Student: The target is an immunity protein of the Tsi6 family, from Gammaproteobacteria: MKALITQALVELERFPLPWQAMVRKQLEYCFAVVLAEASPEKLEQLNIGLIAVREIDEEDPLHSLLIGIQYKLQRKFLLYAAKVRLNIR

The starting design is a 93-residue minibinder: EEEEEEEEENDEEEEKSEILELIEKIIEEIHKFMQKMIKRAWREVDEVVEEEVDDPEARKALKRSLKRYLFRQWNRAVKQFAEVVEELIDELQ

In silico complex, binder last:
């Protein structure tokens, strides 16, 4: 997961467009969650996949990276929500 | 009396752990199924648009629009699934 987010941050720099800052902020949050430095609770609010579909060509490697990162971290959010509901930890 | 309370706490923790394992398995399988379904729908958009639309610019615009709709529905379905998981946990406790 760390490698995918790092790769996405590198690829993101090729797009000096208004949406870049929003995607960077979300990817940095994702990285912090993976490092256990931030709570997973805001993973539900990710929209980097929607931005990818709207703004980035399908052939660009960043398109697949953003969609894939959102898919994988949504699973992590679901597990977090279940643990909270069960009052584990 | 004290031994009974401690045993009840261990049984409750063991039960929560068993419920979590079940919920994790359900999340895994349903999330995989949902991902498989969205990927299939994505491919269907490509195929139908390529078959029915000749203009390259119209193809690109329509594919983008339909895929955006599908991704929004995916996000909505994940949220609804999270709500179902919470209800299931409540019923299992």
């Amino acid at each position: 997961m760390k490698a995918l987010i790092t790769q996405a941050l590198v690829e993101l720099e090729r797009f000096p467009l208004p949406w870049q800052a929003m995607v960077r902020k979300q990817l940095e949050y994702c990285f912090a969650v993976v490092l256990a430095e931030a709570s997973p609770e805001k993973l539900e609010q990710l929209n980097i996949g929607l931005i990818a579909v709207r703004e980035i060509d399908e052939e660009d490697p960043l398109h697949s990276l953003l969609i894939g990162i959102q898919y994988k971290l949504q699973r992590k959010f679901l597990l977090y929500a279940a643990k909270v509901r069960l009052n584990i930890r | 009396e004290e031994e009974e309370e401690e045993e009840e706490e261990n049984d409750e923790e063991e039960e929560k752990s068993e419920i979590l394992e079940l919920i994790e398995k359900i999340i895994e399988e349903i999330h995989k199924f949902m991902q498989k379904m969205i990927k299939r729908a994505w491919r269907e958009v490509d195929e139908v648009v390529e078959e029915e639309v000749d203009d390259p610019e119209a193809r690109k615009a329509l594919k983008r629009s339909l895929k955006r709709y599908l991704f929004r529905q995916w996000n909505r379905a994940v949220k609804q699934f999270a709500e179902v998981v919470e209800e299931l946990i409540d019923e299992l406790q």

Where do they meet?

Tutor: The binder's two helices lie across a mostly helical surface. On the target, L50, V53 and Y71 offer one nonpolar patch and L78, L79 and L86 another, with charged residues such as R54, D57, E58, R75 and R85 around them. All structures and effects on binding here are computed predictions, not measurements. Each step is compared with the baseline, the best design so far.

Student: The first step is K16N. In helix 1, the binder's K16 hydrogen-bonds to the backbone of target L86.

Tutor: This mutation is predicted to weaken binding. Asparagine only grazes the target's L86 and I88, and is probably too short to make that bond.

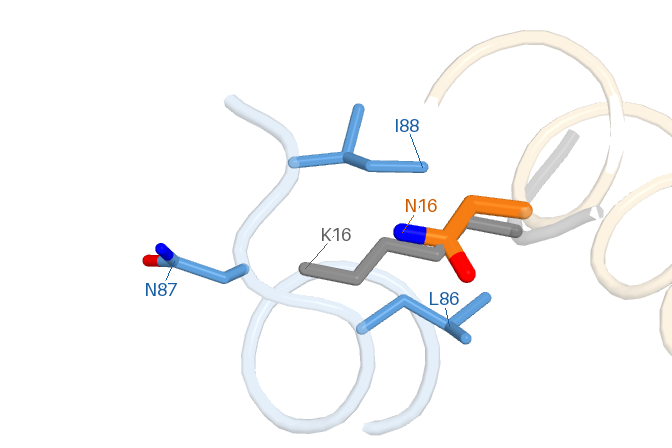
K16N beside target L86, N87 and I88, with the old side chain gray, the new one orange and target residues blue. Each close-up shows one of several predicted models, with close polar atoms joined by dashes; a bond that most other predictions lack is treated as absent in the text.

Student: What about A82N? That binder alanine, in helix 2, just brushes target L78.

Tutor: It is predicted to weaken binding greatly, and no reliable bound arrangement emerges. A larger, polar side chain may fit poorly beside the leucine, but there are no contacts to confirm that.

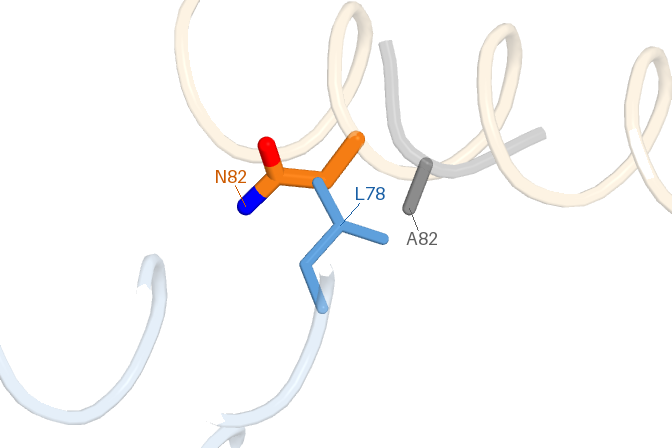
A82N with target L78.

Student: And R68V, where the helix 2 arginine rests against target R54?

Tutor: R68V is predicted to strengthen binding and becomes the baseline. Valine touches both V53 and R54 of the target. It likely helps by trading a positive charge beside R54 for a compact nonpolar group, although binder R72 now sits near that same target arginine.

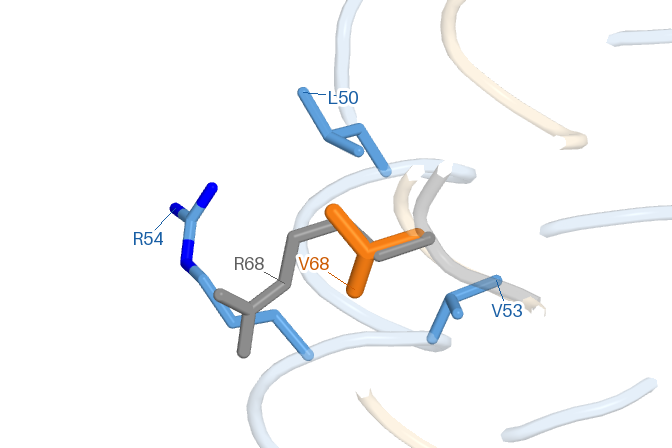
R68V with target L50, V53 and R54.

Student: How does K16E fare, replacing the lysine that bonds to target L86's backbone?

Tutor: Weaker binding is predicted. Glutamate keeps no lasting target contact, though binder Q93 picks up target R89. Both replacements at 16 lose the hydrogen bond, which suggests that lysine's reach and donor amine matter together.

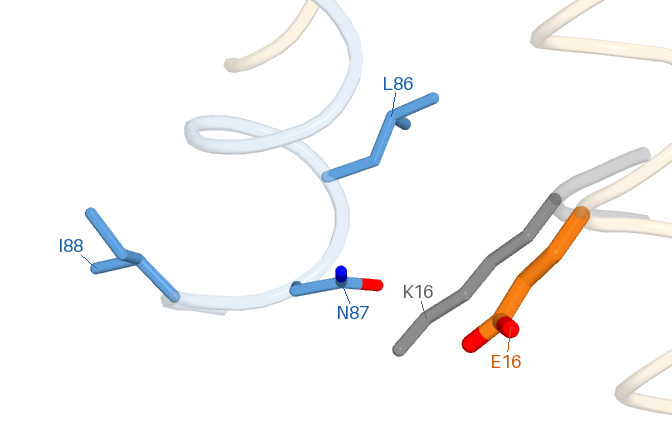
K16E with target L86, N87 and I88.

Student: Next is D90E. Near the end of helix 2, D90 forms a salt bridge with target R85.

Tutor: The mutation is predicted to weaken binding. Glutamate keeps the bridge and also leans on R85, so the contacts don't explain the loss. Even with charge preserved, length may matter.

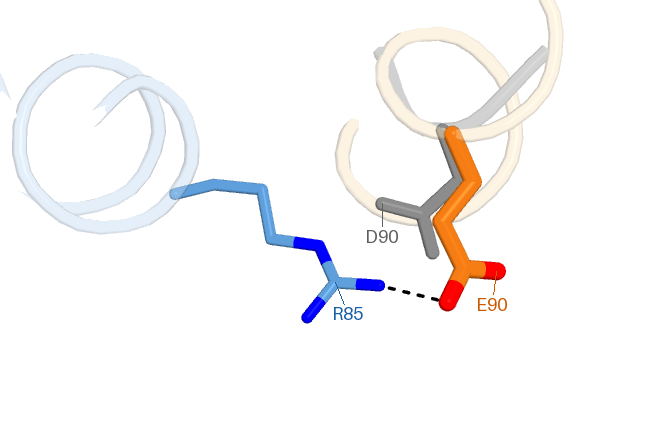
D90E with target R85.

Student: What does V85I do? The helix 2 valine lightly touches target A82.

Tutor: Predicted binding stays about the same, so valine remains. Isoleucine skims the target's L78 and A82, and binder V68 gains target L50. The extra methyl group seems to bury too little to count.

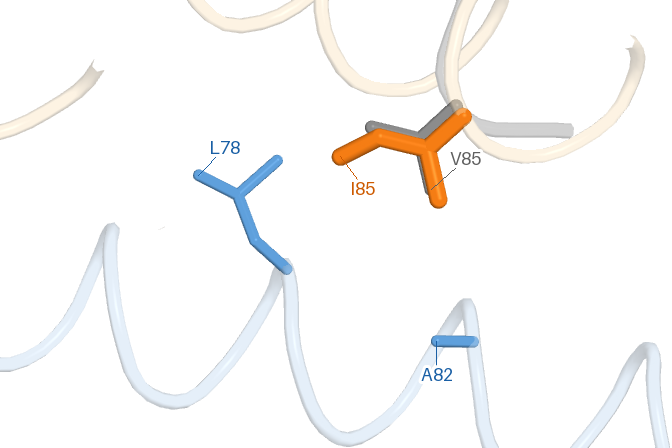
V85I with target L78 and A82.

Student: And E24D, shortening a helix 1 glutamate that lies against target L79?

Tutor: No real change is predicted, and the baseline stands. Aspartate keeps L79 and adds a salt bridge to target R75, while binder I27 loses L79 and binder V68 loses target V53. The gains and losses may cancel.

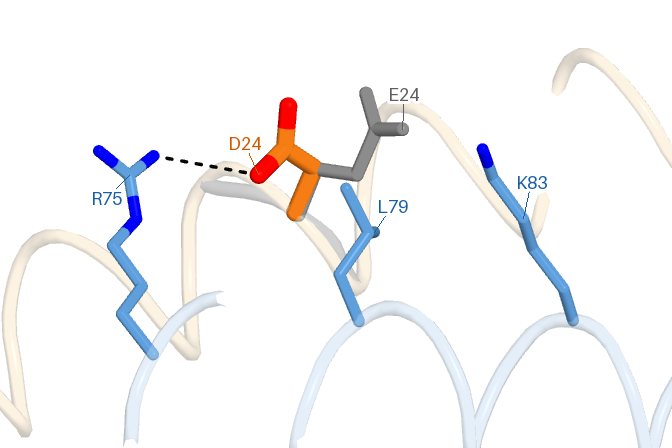
E24D with target R75, L79 and K83.

Student: Then F81I. In helix 2, F81 presses against target L78.

Tutor: It leaves predicted binding essentially level and isn't kept. Isoleucine still meets L78, so a nonpolar side chain seems sufficient here, with or without a ring.

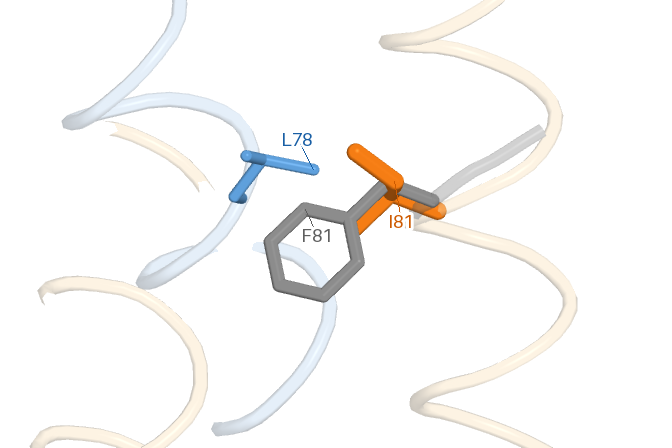
F81I with target L78.

Student: What about H31Y? This helix 1 histidine hydrogen-bonds to the backbone of target Y71 and lies against target R75.

Tutor: The mutation is predicted to strengthen binding, and it joins R68V in the baseline. Tyrosine keeps the backbone bond and nestles among the target's Y71, Q74, R75 and L78. The larger ring probably fills this space better while retaining a hydrogen-bonding tip. Elsewhere, binder R64 gains a salt bridge to target D57, while binder E28 loses its bridge to R75.

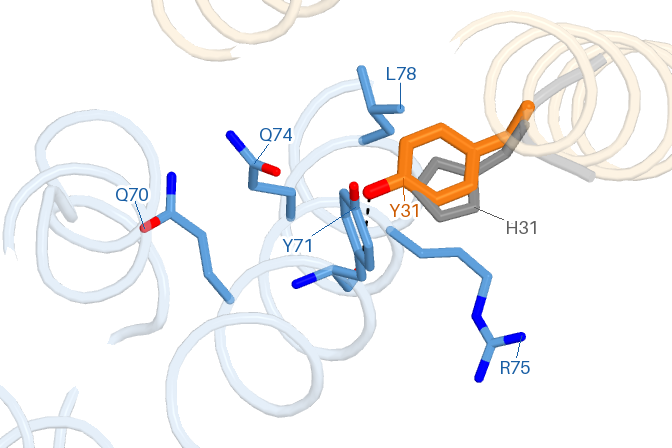
H31Y with target Q70, Y71, Q74, R75 and L78.

Student: Now E13L, at a helix 1 position with no lasting target contact.

Tutor: Binding is predicted to be about unchanged, so E13 stays. Leucine finds no partner either.

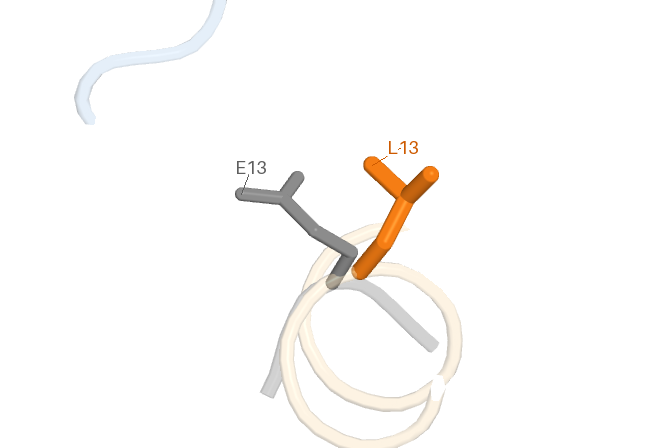
E13L, with no target residue close enough to draw.

Student: And E86L? The binder's E86, in helix 2, rests on target R85.

Tutor: This one is predicted to weaken binding. Leucine reaches the target's L78, A81 and R85, and its backbone hydrogen-bonds to R85. But binder Y31 loses its bond to target Y71 and its contact with Q74. That disturbance, or the loss of a negative charge beside R85, may outweigh the new packing.

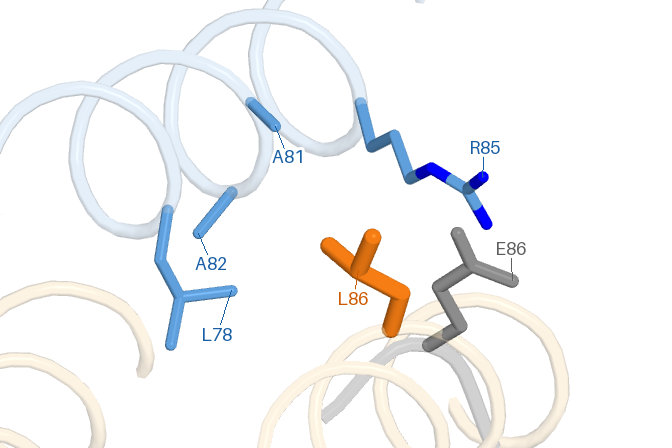
E86L with target L78, A81, A82 and R85.

Student: What happens with E5L? E5, early in helix 1, has no steady partner on the target.

Tutor: The prediction hardly moves, and the baseline holds. Leucine is also away from the interface, with no target surface to cover.

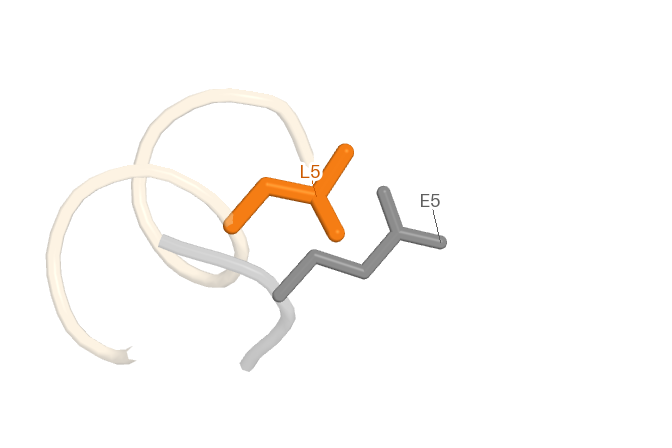
E5L, with no target residue near enough to show.

Student: How about K79R, where the helix 2 lysine grazes target E44?

Tutor: Predicted binding is similar, so lysine stays. Arginine's contact with E44 is just as faint, suggesting that neither positive side chain forms a firm pair there.

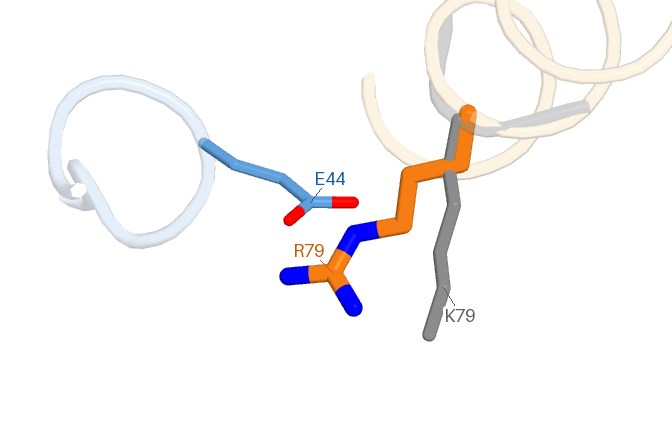
K79R with target E44.

Student: Next, W42F. In the baseline, this helix 1 tryptophan sits against target V53.

Tutor: The mutation is predicted to be neutral and isn't carried forward. Phenylalanine still covers V53, so the smaller ring seems adequate. Binder Q35 and I38 also gain contact with target Y71.

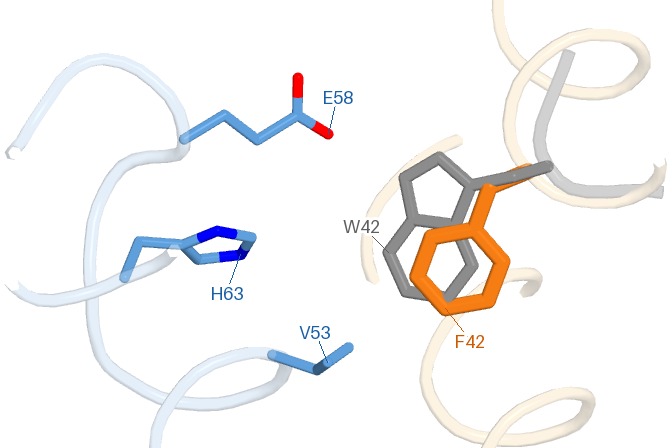
W42F with target V53, E58 and H63.

Student: And R64K? In helix 2, R64 lies along target R54 and forms a salt bridge with target D57.

Tutor: Little difference in binding is predicted, and arginine stays. Lysine loses the bridge but remains against R54 and hydrogen-bonds to its backbone, which may compensate.

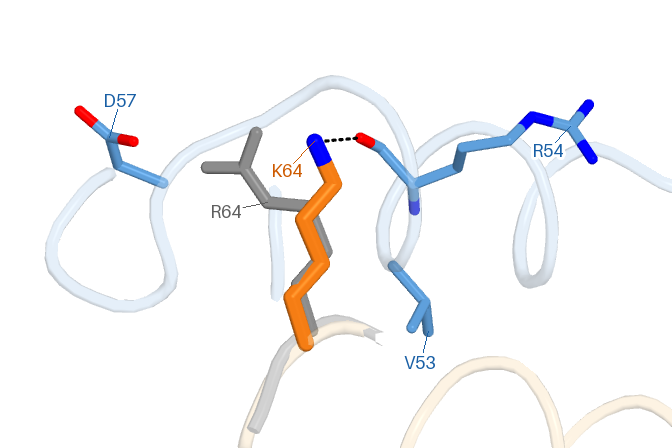
R64K with target V53, R54 and D57.

Student: What about K67E? That helix 2 lysine rests against target E58 and forms a salt bridge with it.

Tutor: It is predicted to weaken binding severely, leaving no trustworthy placement of the binder. The likely cause is that attraction turns into repulsion, especially since binder D46 already puts a negative charge near E58.

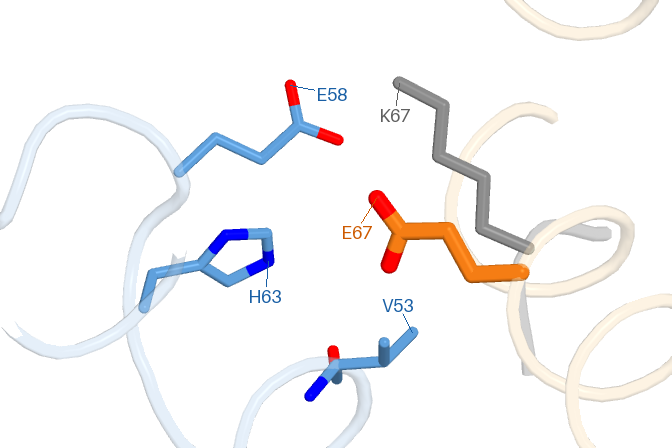
K67E laid onto the earlier design's pose, with target V53, E58 and H63.

Student: Then E24R, reversing the charge of the glutamate against target L79.

Tutor: Predicted binding is about the same, so E24 remains. Arginine keeps L79 but approaches the like charge of target K83, while binder E86 gains a bridge to target R85. With aspartate, glutamate and arginine all comparable, charge seems to matter little at 24.

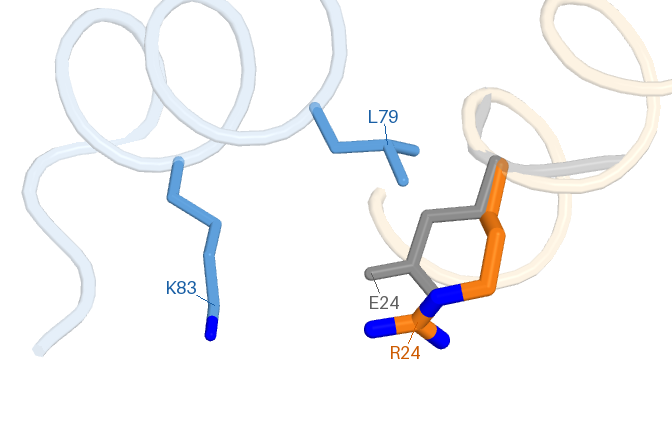
E24R with target L79 and K83.

Student: And I27M? In helix 1, I27 fits against the target's L78 and L79.

Tutor: I27M is predicted to weaken binding sharply. Methionine touches both leucines, yet binder Y31 loses its packing against target Y71 and Q74, and binder L20 loses target I88, though some contacts appear elsewhere. The longer, flexible side chain may seat the helix differently from branched isoleucine, but the contacts only partly explain so large a drop.

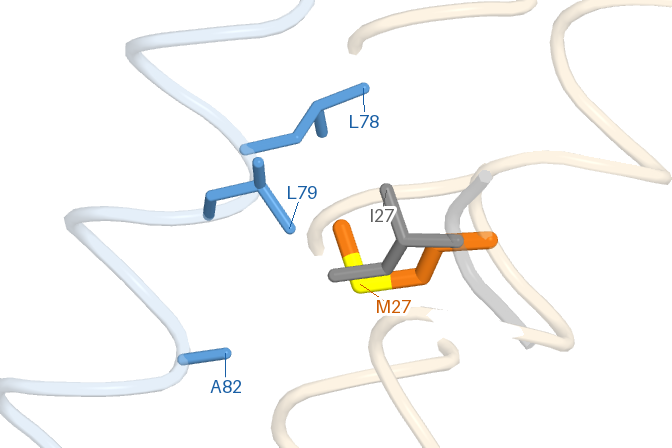
I27M with target L78, L79 and A82.

Student: Which design comes out best overall?

Tutor: The one carrying R68V+H31Y, which is predicted to bind far more strongly than the start, with a confidently modelled interface: EEEEEEEEENDEEEEKSEILELIEKIIEEIYKFMQKMIKRAWREVDEVVEEEVDDPEARKALKRSLKVYLFRQWNRAVKQFAEVVEELIDELQ

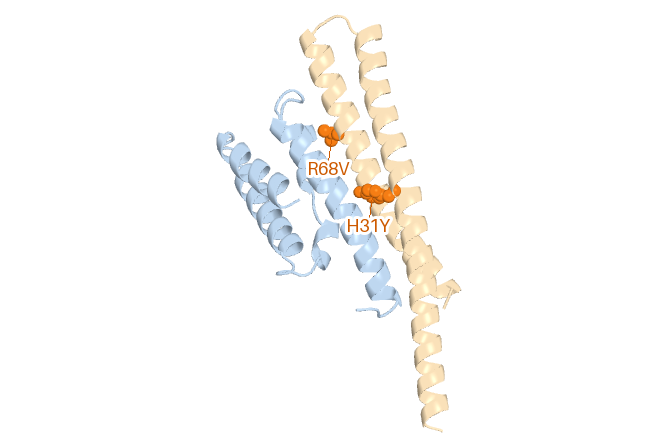
The whole final complex, with the target pale blue, the binder pale orange and the side chains changed by R68V+H31Y as orange spheres.

Student: So what does this target want from a binder?

Tutor: The predictions favor closely fitted nonpolar and aromatic side chains in the middle. That means tyrosine at binder 31 among the target's Y71, Q74, R75 and L78, isoleucine at 27 against L78 and L79, and valine at 68 beside V53 and R54. Binder L20, F71, W74, N75 and I89 also make central contacts, though no step tests them.

Around that core, they favor lysine at binder 67 for target E58, lysine at 16 for the backbone of target L86, and aspartate at 90 for target R85, with glutamate at 86 and alanine at 82. Binder positions 24, 42, 64, 79, 81 and 85 tolerate the replacements tried, and leucine at the distant 5 or 13 adds nothing.

They disfavor a negative charge at 67, asparagine at 82 and methionine at 27 most of all, followed by losing lysine at 16, leucine at 86 and glutamate at 90. A similar side chain or an extra contact is no guarantee of better predicted binding, so check what happens to the rest of the interface, especially around binder Y31.